# Changes to a minibinder for a bacterial heavy metal-binding domain-containing protein

The target was a bacterial heavy metal-binding domain-containing protein, or possibly a single domain of it.

Target sequence: MALQRSSGVPVSAPGATQGQSSSAGGPALSTRETIVQPHVELGVMFGQALGGREPVMSALQNLQAIGQEHGCDAIIAVKLMQYPTSAGPAVVAYGTGVKFAKP

Starting minibinder, 83 residues: SSIKVYRKGGYNVFEIRFILRGMLYKMIVPVKSEKDKRKVEEIIKKFDFDNMTEEDFEKLIEEIEREAPGVPIQIVGFLPAHQ

Folding the sequences together gives this model.
């Protein structure tokens, strides 16, 4: 919706990459649609970067940040989208935040 | 909704939270100069963040881009699954 001339969370375009794993930088990001660990889905999340340097990395870091804020252990089904705007390219990283069930 | 302004890494950072169509948004606007800080302060006064519409959100971004060009605006969102 307010995702720079798009009408919502961008879910149609493939092109997602394997995400980064990081214990200090927030939840691990994965392009896999499923995981083997027992888990619950917390919701859909996105991180967008508009302008600035390295907008792809910034979008991924923003996705990790919102995931960490909401208690995710990982974010799965991660995808990336990029499109031009009047202010330069916008990059959105989006996925499903999950929390692992206790062993 | 809330607006927080703080210093981080040589930037004045505006952190703006609002809800639009059930999604929890956070908009981050890092400005370096005091000139750009004052411009962003004047812009955000025009908006009611408790009653944001899609048009308001687009206008907010557009005004920041016009008045403080080159600011790397960052937007995050969360749509909880349990609705």
């Amino acid at each position: 919706m307010a995702l720079q001339r798009s009408s919502g969370v961008p879910v149609s375009a493939p092109g997602a990459t394997q995400g980064q794993s990081s214990s200090a930088g927030g939840p691990a990001l994965s392009t896999r649609e499923t995981i083997v660990q027992p888990h619950v889905e917390l919701g859909v999340m996105f991180g967008q970067a508009l302008g600035g340097r390295e907008p792809v990395m910034s979008a991924l870091q923003n996705l990790q940040a919102i995931g960490q804020e909401h208690g995710c252990d990982a974010i799965i089904a991660v995808k990336l989208m990029q499109y031009p705007t009047s202010a330069g390219p916008a990059v959105v990283a989006y996925g499903t935040g999950v929390k692992f069930a206790k062993p | 909704s809330s607006i927080k302004v703080y210093r981080k890494g040589g930037y004045n950072v505006f952190e703006i939270r609002f809800i639009l169509r059930g999604m929890l948004y956070k908009m981050i606007v890092p400005v370096k100069s005091e000139k750009d800080k004052r411009k962003v302060e004047e812009i955000i006064k025009k908006f009611d963040f408790d009653n944001m519409t899609e048009e308001d959100f687009e206008k907010l971004i557009e005004e920041i881009e016009r008045e403080a060009p080159g600011v790397p605006i960052q937007i995050v969102g969360f749509l909880p699954a349990h609705q």

The site comprised a target strand from E41 to L50, a helix face bearing N62, A65, I66, E69 and H70, and loops at G51–G52 and T85–A87. All structures and outcomes here were predicted by a structural model, and remain plausible but untested.

In the starting design, the binder's fourth strand paired with the target strand. Binder I75, G77 and L79, followed by loop residue A81, made backbone hydrogen bonds to target Q48, F46, V44 and L42, respectively. Each new design was made from the current lead, meaning the best design so far, and compared with it.

## The paired strands and their surroundings

Design 1 carried V76I, and its predicted affinity came out far behind that of the starting design. Binder V76, on the fourth strand, had rested against N62 and I66 of the target helix. With isoleucine, the binder could not be placed reliably. An extra carbon on a stiff, β-branched side chain may have fitted poorly against the helix, though there were no new contacts to check this against. Valine stayed.

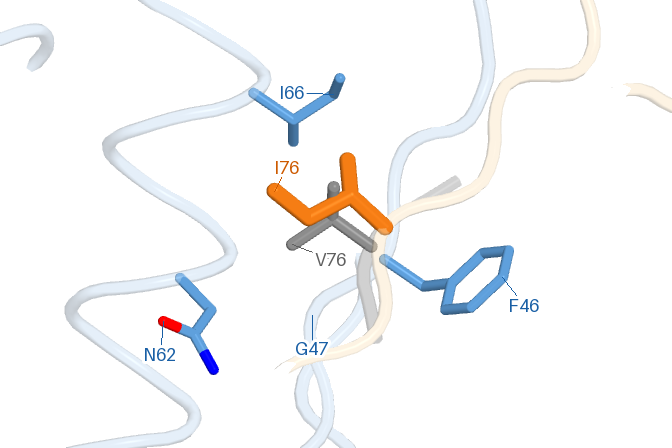
Binder V76I near target F46, G47, N62 and I66, with the old side chain in gray, the new one in orange and target residues in blue. Only one of the repeated predictions is pictured each time, with dashes for its possible hydrogen bonds; the text goes by what most predictions agree on, which may be fewer bonds.

Design 2 introduced R21G, and the expected result was essentially no change in binding. This binder loop position had no lasting contact with the target as either arginine or glycine, which suggested that its side chain was dispensable. Elsewhere, binder I61 came to rest on target L50, without any net benefit. The change was not kept.

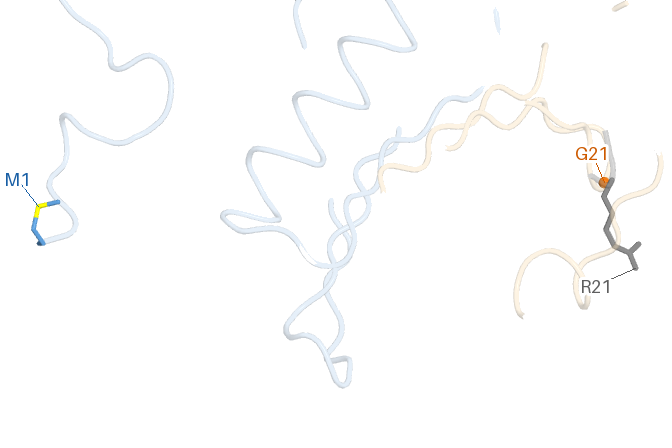
Binder R21G, shown with target M1.

For design 3, the modeled complex suggested that I75V left binding about where it was. On the fourth strand, valine lay against target F46 and Q48 as isoleucine had, and kept the backbone hydrogen bond to Q48. The smaller hydrophobic side chain apparently sufficed, but it offered no advantage, and I75 remained.

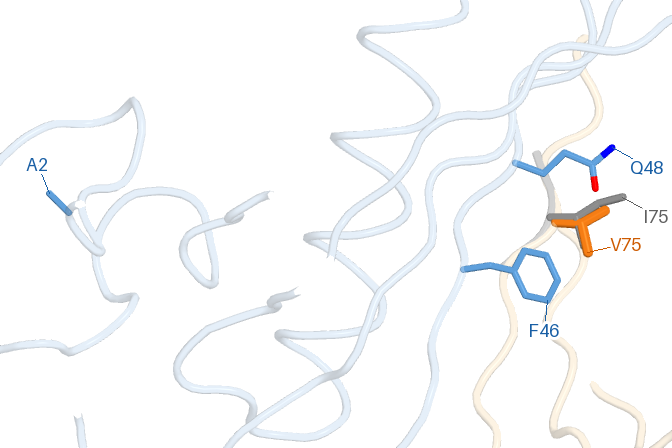
Binder I75V, shown with target A2, F46 and Q48.

Design 4, E54T, fell far behind the current lead in computed affinity. Binder E54, in the second helix, had made no consistent target contact, yet the variant had no dependable binding position. The contacts did not explain this. Threonine is a poorer helix former than glutamate, so an effect on the binder's own fold was one possibility.

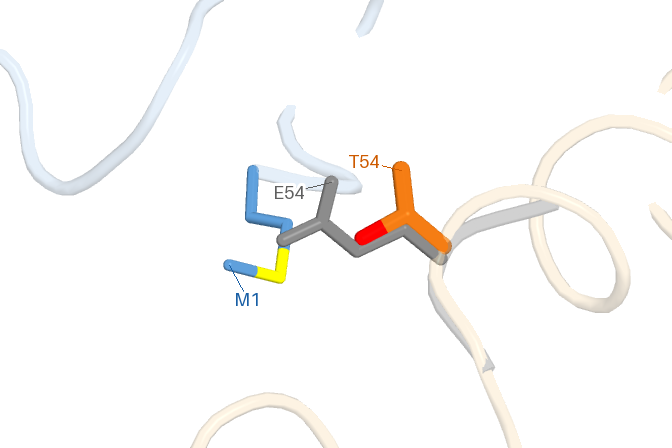
Binder E54T, overlaid on the earlier design's pose, with target M1.

In design 5 the binder took on G77R, and the predicted result was a large loss of binding. Binder G77 had sat in the middle of the strand pairing, its backbone hydrogen-bonded to target F46. The arginine variant gave no trustworthy complex. Glycine has only a hydrogen for a side chain, and a long, charged replacement probably could not fit while the two backbones stayed paired.

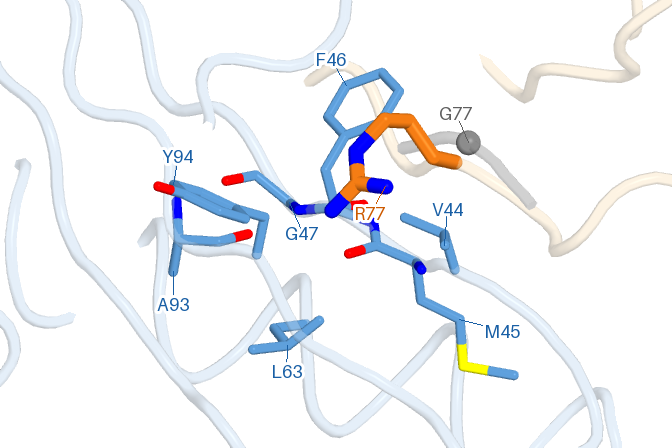
Binder G77R, overlaid on the earlier design's pose, with target V44, M45, F46, G47, L63, A93 and Y94.

Modeling of design 6 suggested that A81V greatly loosened binding relative to the current lead. Binder A81, in the loop after the fourth strand, had closed one end of the pairing with a backbone hydrogen bond to target L42. With valine, the binder's placement became uncertain. A branched side chain may have crowded this end or disfavored the backbone shape that the bond required.

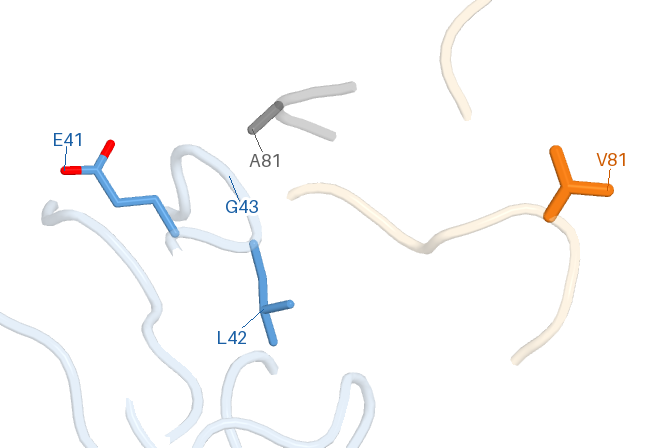
Binder A81V, overlaid on the earlier design's pose, with target E41, L42 and G43.

## The binder's second helix and the charges around target E69

Design 7 carried E58L, and its predicted affinity trailed the current lead, still the starting design, by a wide margin. Binder E58, in the second helix, had no persistent target contact, and the leucine variant could not be positioned with confidence. Trading a charge for a hydrophobic group might have disturbed the binder itself, but the contacts offered no explanation.

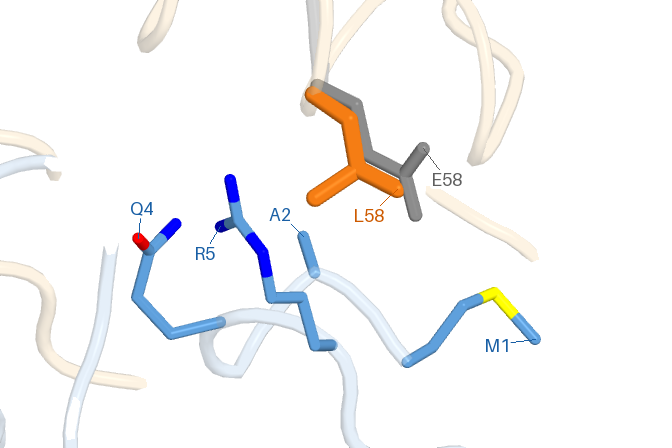
Binder E58L, overlaid on the earlier design's pose, with target M1, A2, Q4 and R5.

With I61T, design 8 was expected to show no appreciable change in binding. Neither isoleucine nor the smaller, more polar threonine engaged the target consistently from this position in the second helix. The binder shifted on the target but gained nothing overall, so I61 was retained.

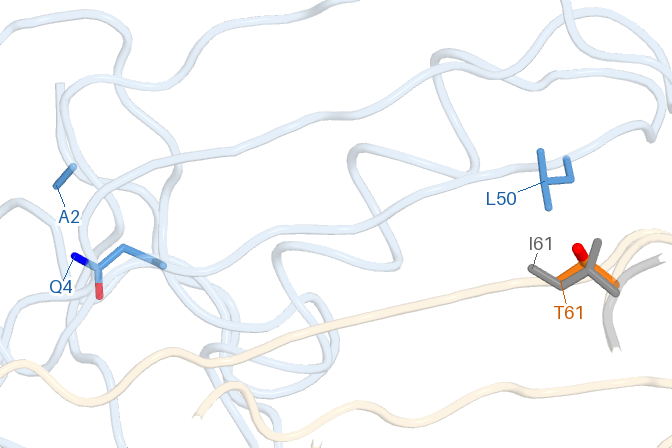
Binder I61T, shown with target A2, Q4 and L50.

The model of design 9 indicated that R17D weakened binding. Binder R17, on the second strand, had formed a salt bridge with target E69. Aspartate made no stable contact, and the binder moved. The change both removed an attraction and put a negative charge near an acidic target residue, and this design alone could not separate the two effects.

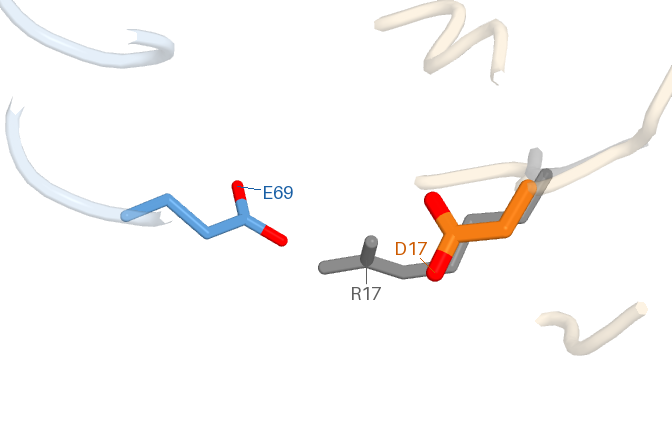
Binder R17D, shown with target E69.

Design 10, R17Q, came out about even with the current lead in predicted affinity. Neutral glutamine also gave up the salt bridge to target E69 and formed nothing lasting in its place. The bridge therefore seemed dispensable, and the penalty for aspartate more likely came from charge repulsion or its poor suitability for strands. R17 stayed.

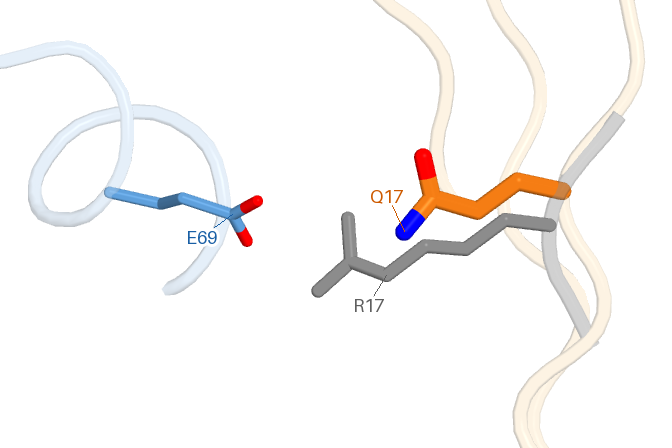
Binder R17Q, shown with target E69.

Design 11 introduced E65M, and the computed result was a loss of binding. Binder E65, in the second helix, had only grazed target L50, S86 and A87. Methionine instead lay against target Y83, with the binder docked differently. A flexible hydrophobic side chain can suit an aromatic ring, but here the new contact belonged to an arrangement that was apparently poorer as a whole.

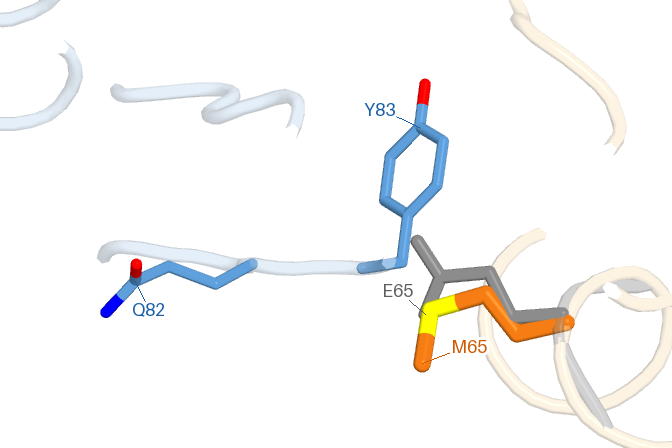
Binder E65M with target Q82 and Y83, the old binder overlaid on the new pose.

For design 12, the modeled complex suggested that K26N loosened binding. Binder K26, on the third strand, had made the other salt bridge to target E69, whereas the shorter, uncharged asparagine scarcely reached that residue. Since a neutral replacement had been tolerated at binder position 17, K26 appeared to be the more important of the two positive charges. Lysine was kept.

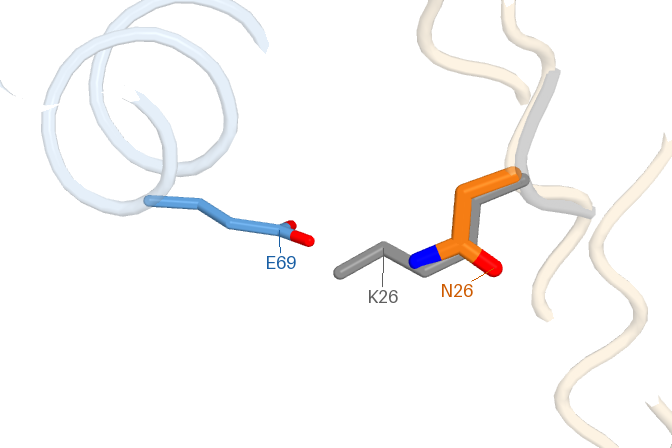
Binder K26N, shown with target E69.

## Binder positions at and behind the rim

Design 13 carried P72N, and its predicted affinity was roughly level with that of the current lead. In the loop before the binder's fourth strand, proline and asparagine each made only glancing contact with target L50. The binder shifted, but proline's rigid ring did not seem essential here. The starting design remained the current lead.

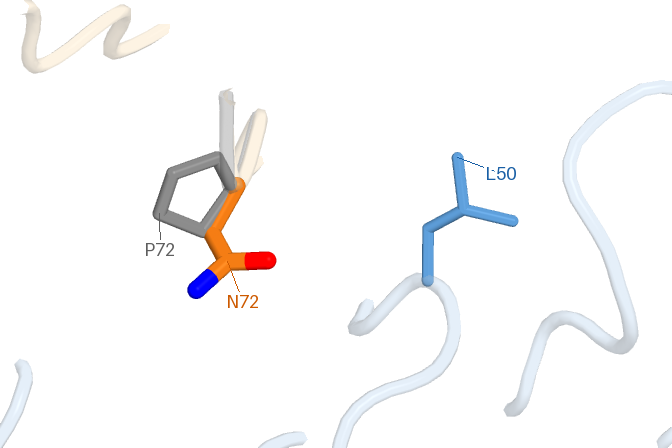
Binder P72N with target L50, the old binder overlaid on the new pose.

In design 14 the binder took on F57I, and the predicted result was an improvement in binding. This position in the second helix had no sustained target contact before or after, so direct contacts did not account for the gain. Replacing an aromatic ring with a smaller aliphatic group may have adjusted the binder's internal packing. The F57I design became the current lead.

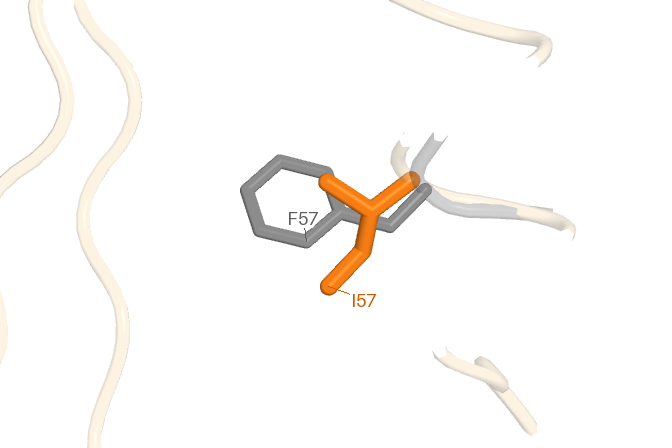
Binder F57I, the old binder overlaid on the new pose, with no target residue near enough to draw.

## The fourth strand opposite target N62

Design 15 added Q74N, and the model suggested tighter binding than with F57I alone. Binder Q74 had leaned against target N62. Asparagine, one methylene shorter, kept that contact and added a hydrogen bond to N62, plausibly because its amide was better positioned.

Contacts also appeared near the target's N-terminus, where binder V13 and P30 met target P14 and binder I28 met target G15. The gain therefore could not be assigned to the hydrogen bond alone. F57I/Q74N became the current lead.

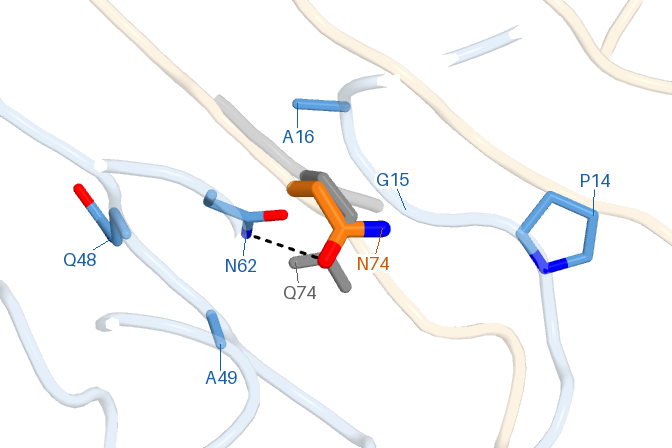
Binder Q74N, shown with target P14, G15, A16, Q48, A49 and N62.

Design 16 added V76Q, and its computed affinity came out ahead of the current lead. Glutamine preserved valine's contacts with target N62 and I66 and formed its own hydrogen bond to N62. Binder I28 lost contact with target G15 and A16, which suggested that those contacts were not essential.

Isoleucine had fared very poorly at this position, although in the starting background. Taken together, the two designs implied that extra length was acceptable in a flexible side chain with no β-branch and a polar tip able to reach target N62. F57I/Q74N/V76Q became the current lead.

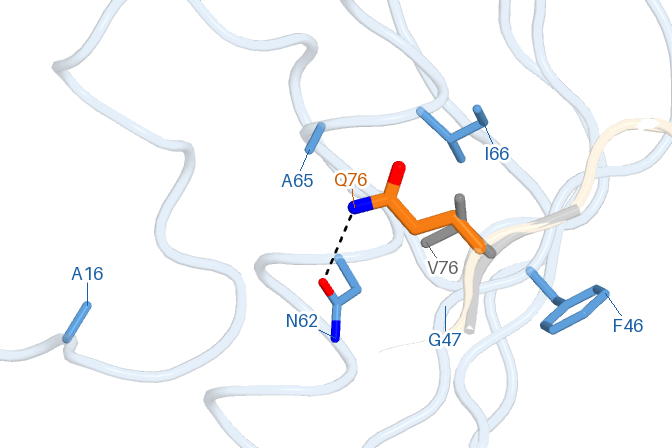
Binder V76Q, shown with target A16, F46, G47, N62, A65 and I66.

Design 17 introduced N74F, and the expected result was a large loss of binding. Phenylalanine still touched target N62 and also reached target A49, but the hydrogen bond to N62 was gone. Glutamine had lacked that bond too, so the size of the drop may also have reflected a bulky, nonpolar ring pressed against a polar amide. N74 was retained.

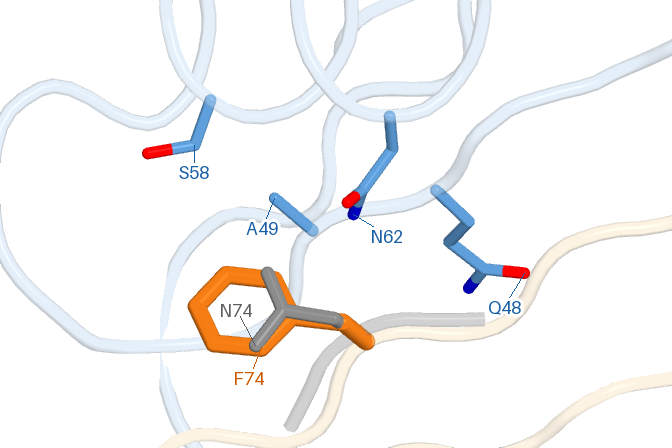
Binder N74F, shown with target Q48, A49, S58 and N62.

## The whole interface

The best design overall was design 16, F57I/Q74N/V76Q. Its predicted binding was far better than that of the starting design, and its interface was modeled with confidence.

Final sequence: SSIKVYRKGGYNVFEIRFILRGMLYKMIVPVKSEKDKRKVEEIIKKFDFDNMTEEDIEKLIEEIEREAPGVPINIQGFLPAHQ

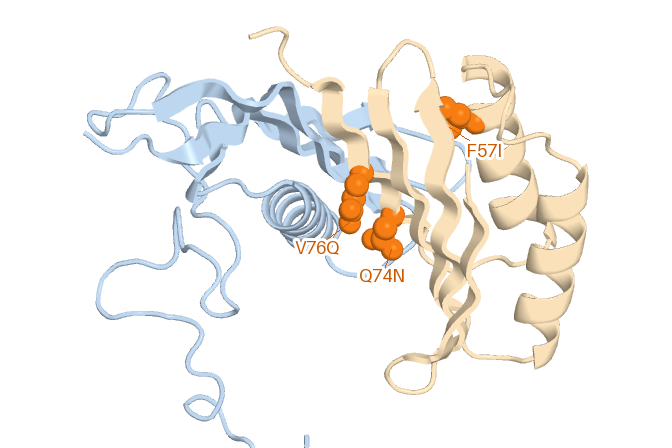
The final complex, with the target in pale blue, the binder in pale orange and the side chains changed by F57I/Q74N/V76Q as orange spheres.

The predictions favored a binder that paired a strand with the target's, using backbone hydrogen bonds from binder I73, I75, G77, L79 and A81 to target L50, Q48, F46, V44 and L42. Glycine suited position 77 and alanine position 81, while either isoleucine or valine served at 75. Around this pairing, binder M23 and Y25 covered target F46, and binder F78 lay against target L42, G43, M45 and H70. These three hydrophobic or aromatic residues were never varied, so their importance was inferred only from their contacts.

Toward the target helix, the predictions favored polar side chains: asparagine at binder 74 and glutamine at 76, both hydrogen-bonded to target N62, and lysine at 26 opposite target E69. Binder position 17 accepted arginine or neutral glutamine. In the binder's second helix, the preference was for isoleucine at 57 and for keeping the glutamates at 54, 58 and 65, the last of which rested on target A87 in the final complex.

The binder changes that the predictions disfavored were added bulk at 77 or 81, a larger β-branched residue at 76, an aromatic ring at 74, a negative charge at 17 and a short neutral side chain at 26. They also argued against assuming that a position without target contacts was safe to change.